# Minibinder design review: an archaeal DUF86 protein

The target was a DUF86 domain-containing protein from a Candidatus Woesearchaeota archaeon.

Target sequence: MKEKIIAKIKEISQYLTELEEIVPDNFAQYEKNFRDRAACERFFEKIIEACVDLGFMLIKYKKLPVPTTDKELFAILGKNKIITSAIAMKLSEAKGMRNLLAHEYALIRDDLVYSAVHGEVIPDVEQFLNEIKREI

Starting binder: MTLKEALRRKKRAFRNLQFAVELYKEAVKAGDKEYARLLKSEVKRLAKWYAKLVREYARAKREYRRRQ

A model of the two together, with the target as the first chain:
Amino acid sequence: MKEKIIAKIKEISQYLTELEEIVPDNFAQYEKNFRDRAACERFFEKIIEACVDLGFMLIKYKKLPVPTTDKELFAILGKNKIITSAIAMKLSEAKGMRNLLAHEYALIRDDLVYSAVHGEVIPDVEQFLNEIKREI
Amino acid sequence: MTLKEALRRKKRAFRNLQFAVELYKEAVKAGDKEYARLLKSEVKRLAKWYAKLVREYARAKREYRRRQ
């Protein structure tokens, strides 16, 4: 069980490295290049879903209540001190954006997605992983 | 709610229900009575949630077909 958690942490870390390498330096480049947008959206979705998978591994490892929705997963981890409430909130928000990308393409704001992948998701997920490492 | 969104919500709810059921079976086999009792109640709640989303998906599918 612990080995599966460590492997998932490594998997997520690799995705973060790859996302960092592909994110355009500025929004203008991002906005004009549909391939960059597709790649960044794909990595964002993959990273957030891998974080959800890791969260369910922690539900089992720490014998926590099962969430009703994946968004509630991070709140449970926060309430049980696996992660801080600040990080739980940030991951819940990222999950919300991931759901929007998957379901509501007409409502996608490219500037908000760029802001997330350029400045927010990498440090937030890195902190999420660091907090989890302390608990295993 | 779009048909695509209703389907995705239904699939996630089923996956979470499956997870809880398997975890309950493992807790019972391991003799962890306290966790098994918690999981039994969680399975019931997740089953009700899943049933709700199945109905919402069926409604979305009927509305989609009506507009065709």
């Amino acid at each position: 069980m612990k080995e599966k958690i460590i492997a998932k942490i490594k998997e997520i870390s690799q995705y973060l490295t790859e996302l960092e390498e592909i994110v355009p330096d500025n929004f203008a480049q991002y906005e004009k290049n549909f391939r960059d947008r597709a790649a960044c959206e794909r990595f964002f979705e993959k990273i957030i879903e891998a974080c959800v998978d890791l969260g369910f591994m922690l539900i089992k490892y720490k014998k926590l209540p099962v969430p009703t929705t994946d968004k509630e997963l991070f709140a449970i981890l926060g309430k049980n001190k696996i992660i801080t409430s600040a990080i739980a909130m940030k991951l819940s928000e990222a999950k919300g954006m991931r759901n929007l990308l998957a379901h509501e393409y007409a409502l996608i704001r490219d500037d908000l997605v760029y802001s997330a992948v350029h400045g927010e998701v990498i440090p937030d997920v890195e902190q999420f992983l660091n907090e989890i490492k302390r608990e295993i | 709610m779009t048909l695509k969104e209703a389907l995705r919500r239904k699939k996630r709810a089923f996956r979470n229900l499956q997870f809880a059921v398997e975890l309950y079976k493992e807790a019972v086999k391991a003799g962890d009575k306290e966790y098994a009792r918690l999981l039994k109640s969680e399975v019931k709640r997740l089953a009700k949630w899943y049933a709700k989303l199945v109905r919402e998906y069926a409604r979305a599918k009927r509305e989609y077909r009506r507009r065709q």

Every structure and binding effect described here was computed, not measured.

## 1. Arg8Glu and Tyr35Leu

Binder Arg8 rested on target His103, near the like-charged Arg98. Binder Tyr35 lay against target Lys63 and hydrogen-bonded to the Leu64 backbone.

The modeling suggested that these mutations greatly loosened binding relative to the starting design, which remained the incumbent. No reliable complex emerged. Leucine lacks tyrosine's ring and hydroxyl, a plausible cost, though Glu8 may also have contributed.

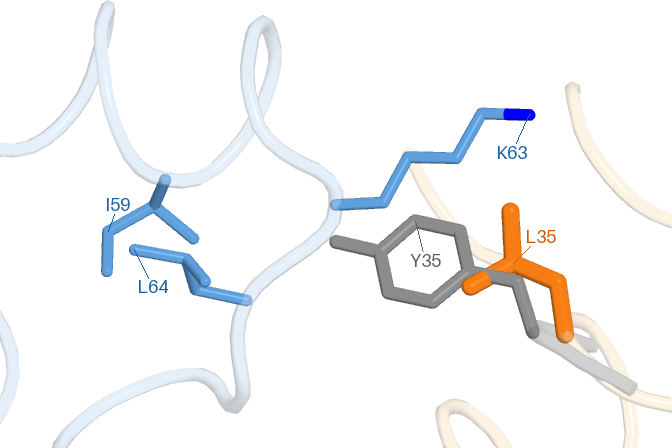
Tyr35Leu overlaid on the earlier pose near target Lys63 and Leu64, with the old side chain gray, the new one orange and target residues blue. Throughout, dashed lines are the polar contacts of just the one model drawn; the text counts only contacts that most of the models share.

## 2. Glu5Ser and Asn16Gln

Binder Glu5 touched target His103, close to the like-charged Glu104. Asn16 contacted target Phe56 and hydrogen-bonded to the Thr68 backbone.

Binding was expected to decrease relative to the incumbent. Ser5 made no lasting contact. Gln16 touched target Phe56 and Thr68 but hydrogen-bonded to Asp70 instead. Its extra methylene may have overshot the backbone, or the lost His103 contact may have mattered.

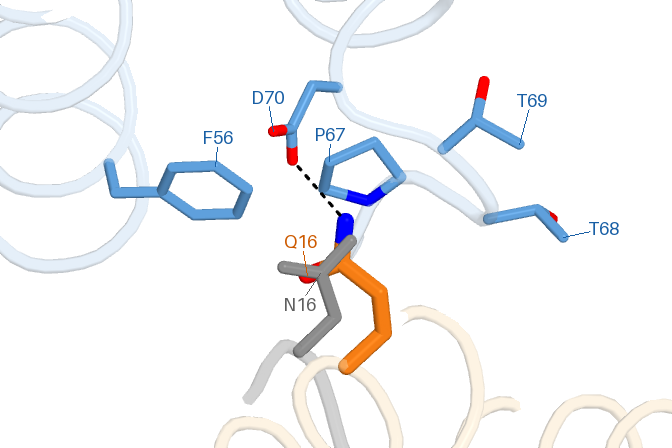
Asn16Gln beside target Phe56, Thr68 and Asp70.

## 3. Tyr35Trp and Leu46Tyr

Binder Tyr35 engaged target Lys63 and Leu64, while Leu46 sat against target Val66 and Thr68.

This design seemed, in prediction, to bind far less strongly than the incumbent, and its placement was uncertain. Both replacements were bulkier, so either may have crowded the target loop.

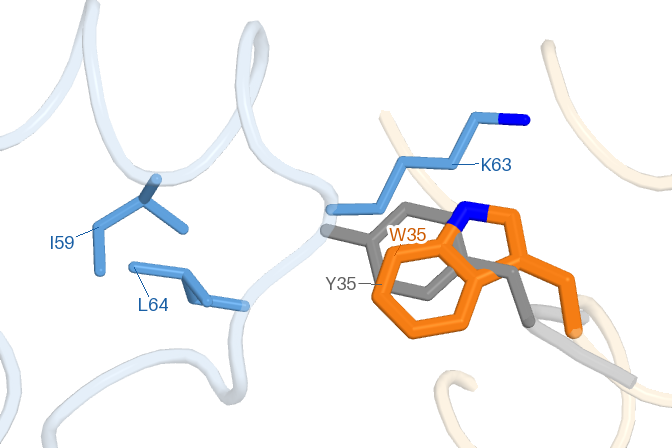
Tyr35Trp overlaid on the earlier pose near target Lys63 and Leu64.

## 4. Ala6Ser and Trp49Lys

Binder Ala6 had no consistent target contact, and Trp49 covered target Thr68 and Thr69.

The model suggested much looser binding than the incumbent's, without a dependable pose. Lys49 was the likelier cause, since a flexible, charged chain poorly replaces a broad ring.

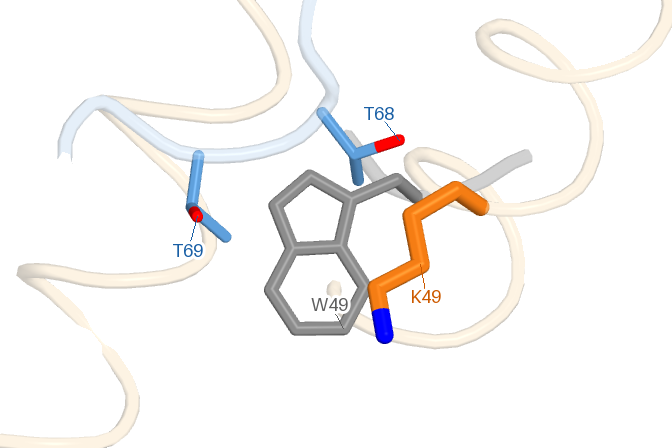
Trp49Lys beside target Thr68 and Thr69.

## 5. Leu38Phe and Trp49Lys

Binder Leu38 rested on target Pro65, and Trp49 on target Thr68 and Thr69.

Binding was expected to fall far below the incumbent's. Phe38 kept the proline contact, but Lys49 made no stable contact, and binder Tyr35 lost its backbone hydrogen bond. Two poor designs now shared Lys49, suggesting that the threonines needed covering.

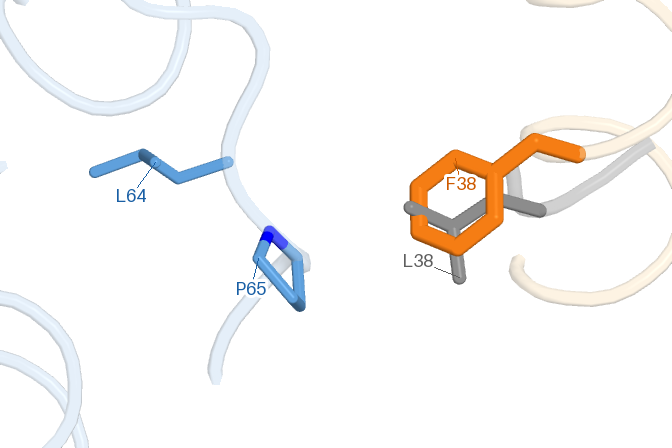
Leu38Phe beside target Leu64 and Pro65.

## 6. Ala20Arg and Leu23Phe

Binder Ala20 touched target Val66, and Leu23 lay along target Lys60.

The variant appeared to bind much less strongly than the incumbent in the calculation, which gave no trustworthy pose. Arginine may have been too large and polar beside the valine, although Phe23 also added bulk.

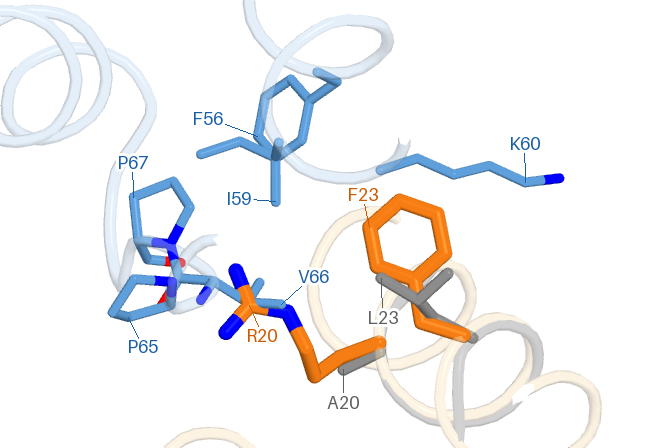
Ala20Arg and Leu23Phe overlaid on the earlier pose near target Lys60 and Val66.

## 7. Arg12Lys and Trp49Tyr

Binder Arg12 sat near two other positive charges, target Lys95 and Arg98. Trp49 covered target Thr68 and Thr69.

The modeled complex suggested tighter binding, and this design became the incumbent. Lys12 lay against target Asp70 and formed a salt bridge with it, while Tyr49 preserved both threonine contacts. The new charge pair offered a likely explanation, but neither mutation was tested alone.

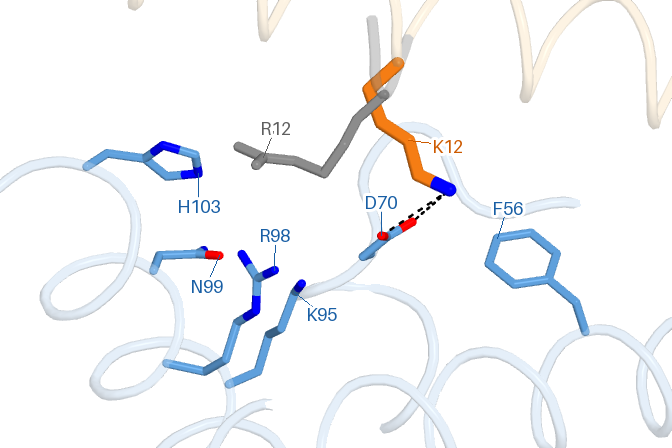
Arg12Lys among target Asp70, Lys95 and Arg98.

## 8. Lys12Arg and Asn16Asp

Binder Lys12 paired with target Asp70, and Asn16 hydrogen-bonded to the target's Thr68 backbone.

Binding was expected to drop sharply from the incumbent's, and no credible pose was found. The reversion probably sacrificed the salt bridge, but the starting design had docked with Arg12. That cast suspicion on Asp16, which lacked the amide donor and brought negative charge near target Asp70.

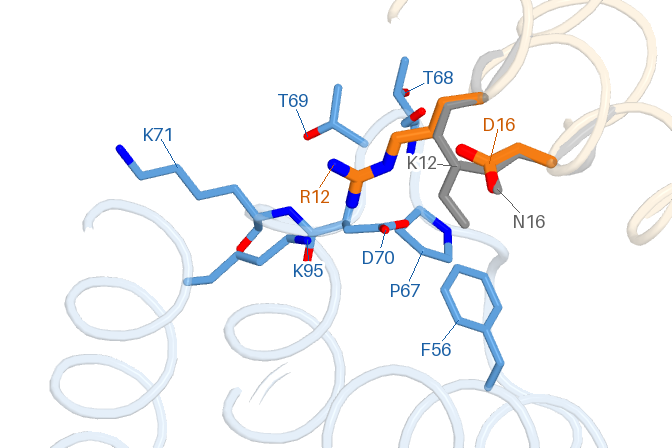
Lys12Arg and Asn16Asp overlaid on the earlier pose near target Thr68, Asp70 and Lys95.

## 9. Asp32Asn and Arg45Glu

Binder Asp32, in the loop between the helices, formed a salt bridge with target Lys63. In the incumbent, Arg45 hydrogen-bonded to target Thr68 and the Val66 backbone.

Predicted binding seemed far weaker than the incumbent's, with no reliable docking. Neutral asparagine cannot form a salt bridge, and glutamate cannot replace arginine as a hydrogen-bond donor, so either loss could have been responsible.

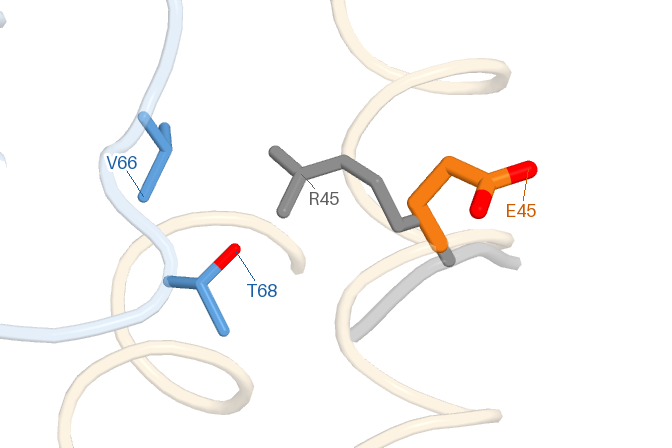
Arg45Glu overlaid on the earlier pose near target Val66 and Thr68.

## 10. Asp32Asn and Arg45Gln

The same binder residues changed: Asp32, paired with target Lys63, and Arg45, bonded to target Val66 and Thr68.

The modeling again suggested much looser binding than the incumbent's and left the pose unresolved. Glutamine can donate hydrogen bonds but may have been too short. Because both designs carried Asn32, the lost salt bridge could equally have explained both.

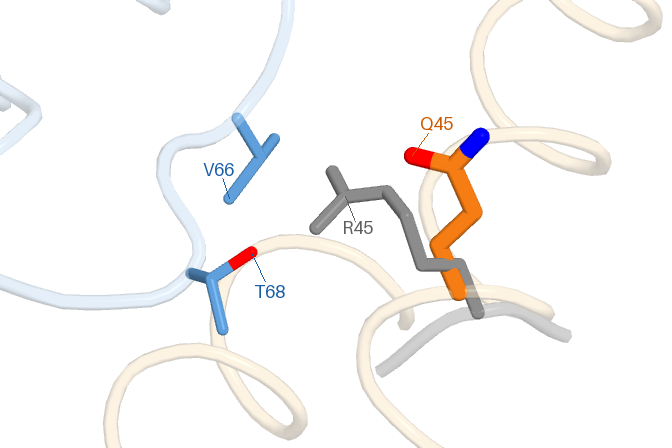
Arg45Gln overlaid on the earlier pose near target Val66 and Thr68.

## 11. Arg8Tyr and Phe19Tyr

Binder Arg8 touched and hydrogen-bonded to target His103. Phe19 nestled against target Phe56, Ile59 and Val66.

Binding was expected to stay about level, and the incumbent was kept. Tyr8 still touched target His103 but hydrogen-bonded to Lys95, while binder Glu5 gained contact and a hydrogen bond with His103. Tyr19 retained target Phe56 and Val66, lost Ile59, and bonded to the Phe56 backbone. Gains and losses may have balanced.

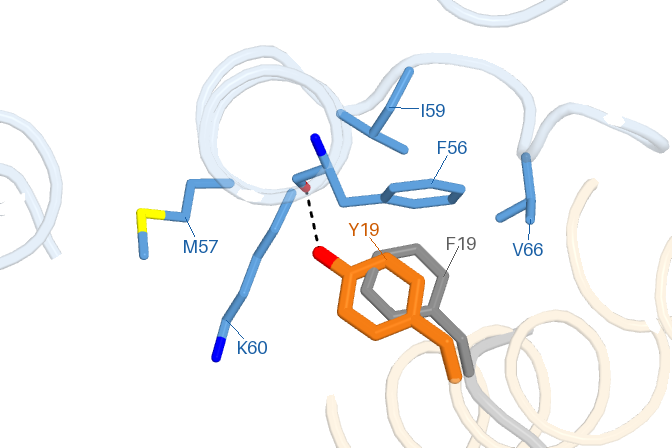
Phe19Tyr among target Phe56, Ile59 and Val66.

## 12. Phe19Arg and Leu38Gln

Binder Phe19 occupied the target's Phe56, Ile59 and Val66 patch, and Leu38 touched target Pro65.

The variant seemed to bind far less strongly than the incumbent in the model, with no convincing placement. Both mutations put polar groups against nonpolar surfaces, probably shedding water without compensating bonds.

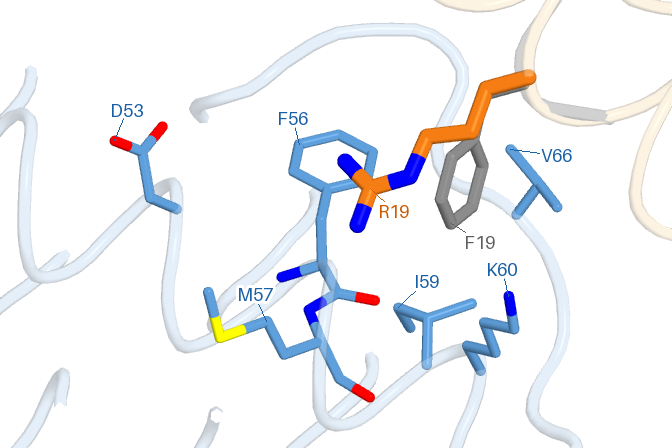
Phe19Arg overlaid on the earlier pose near target Phe56, Ile59 and Val66.

## 13. Phe19Ser and Tyr35Leu

Binder Phe19 contacted the same hydrophobic patch, while Tyr35 engaged target Lys63 and Leu64.

The calculation suggested greatly loosened binding against the incumbent and gave no dependable complex. Serine was probably too small to cover the patch, though Leu35 had also appeared in the poorly predicted first design.

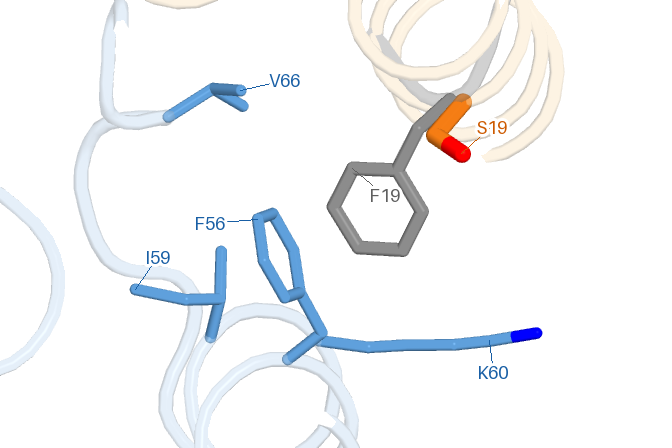
Phe19Ser overlaid on the earlier pose near target Phe56, Ile59 and Val66.

## 14. Ala20Trp and Glu42Ile

Binder Ala20 touched target Val66. Glu42 lay against target Pro65 and hydrogen-bonded to the Val66 backbone.

Binding was expected to decrease greatly from the incumbent's, and the pose was uncertain. Tryptophan, like arginine earlier, may not have fitted at position 20, and isoleucine's side chain cannot hydrogen-bond.

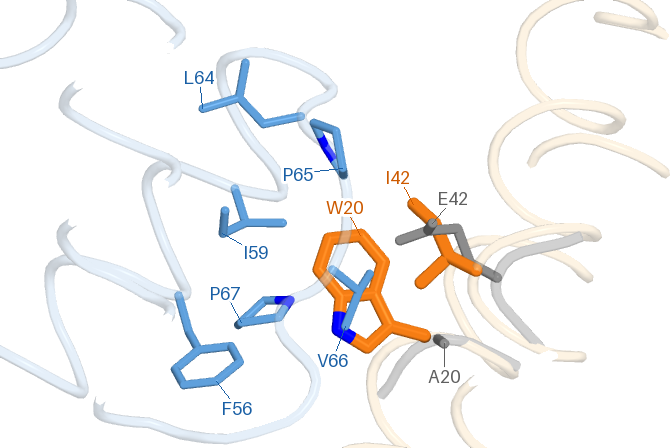
Ala20Trp and Glu42Ile overlaid on the earlier pose near target Pro65 and Val66.

## 15. Tyr35Arg and Glu42Ile

Binder Tyr35 engaged target Lys63 and Leu64, and Glu42 engaged target Pro65 and Val66.

This variant appeared, computationally, to bind much less strongly than the incumbent, again without a credible pose. Arg35 may have been repelled by target Lys63, but Ile42, shared with the previous design, was also suspect.

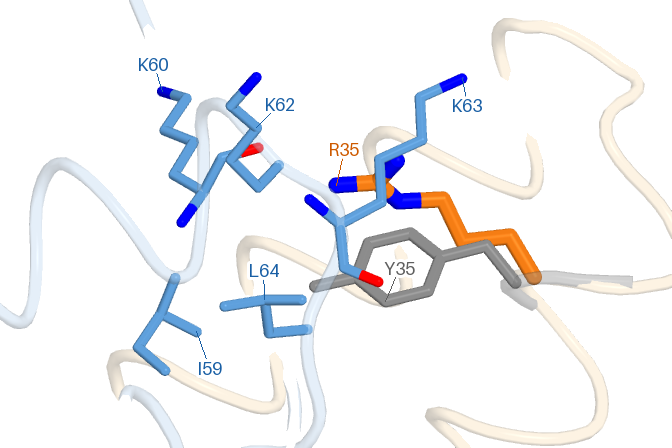
Tyr35Arg overlaid on the earlier pose near target Lys63 and Leu64.

## 16. Lys10Arg and Leu38Phe

Binder Lys10 had no persistent target contact, and Leu38 rested on target Pro65.

The modeled complex suggested tighter binding, making this design the incumbent. Arg10 likewise made no lasting contact, while Phe38 lay on the proline. Binder Asn16 gained a hydrogen bond to the target's Pro67 backbone, but Tyr35 lost its bond to target Leu64 and Glu42 its contact with target Pro65.

Aromatic rings often pack well on proline, so Phe38 was the likelier contributor, although the mixed contact changes did not settle this. The result also pointed to Lys49 as the problem in design 5.

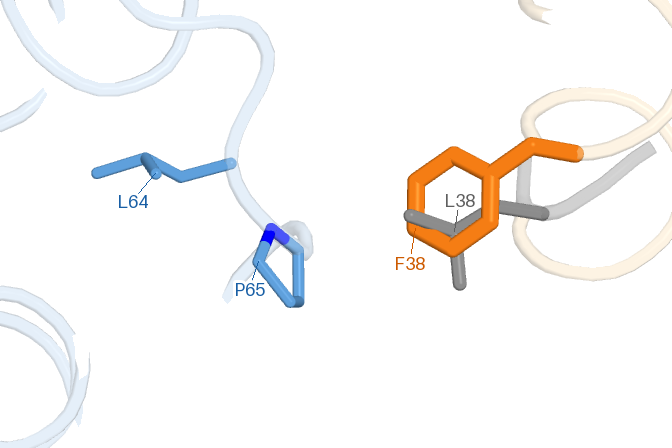
Leu38Phe beside target Leu64 and Pro65.

## What the predictions favor

Design 16 was the best overall, carrying Lys10Arg, Arg12Lys, Leu38Phe and Trp49Tyr. Its interface was modeled with confidence, and it was predicted to bind far better than the starting design.

Final binder: MTLKEALRRRKKAFRNLQFAVELYKEAVKAGDKEYARFLKSEVKRLAKYYAKLVREYARAKREYRRRQ

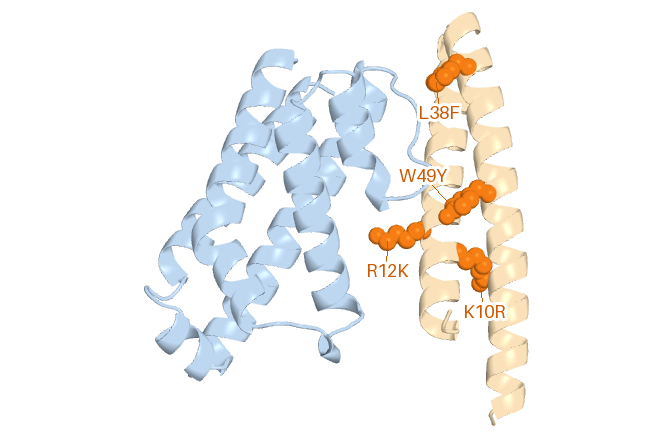
The final complex, with the target pale blue, the binder pale orange and side chains that differ from the start as orange spheres.

Mutations came in pairs, so individual preferences remain inferences. The predictions favor covering the target's Phe56 and Ile59 and its loop from Lys63 to Thr69. On the binder, that means an aromatic ring at 19, a small alanine at 20, Tyr35 against target Lys63, Phe38 on target Pro65, Leu46, and a ring at 49 over the threonines.

They also favor keeping binder Asn16, Glu42 and Arg45 hydrogen-bonded to that loop's backbone. Binder Lys12, Glu26 and Asp32 supply salt bridges to target Asp70, Lys60 and Lys63, respectively, while position 8 appears to accept arginine or tyrosine against target His103.

The changes to avoid are those found in poorly predicted designs: replacing the ring at binder position 19 or 49 with a polar chain, enlarging 20, 23 or 46, making 38 polar, placing an acid at 8, or substituting Asn16, Asp32, Tyr35, Glu42 or Arg45.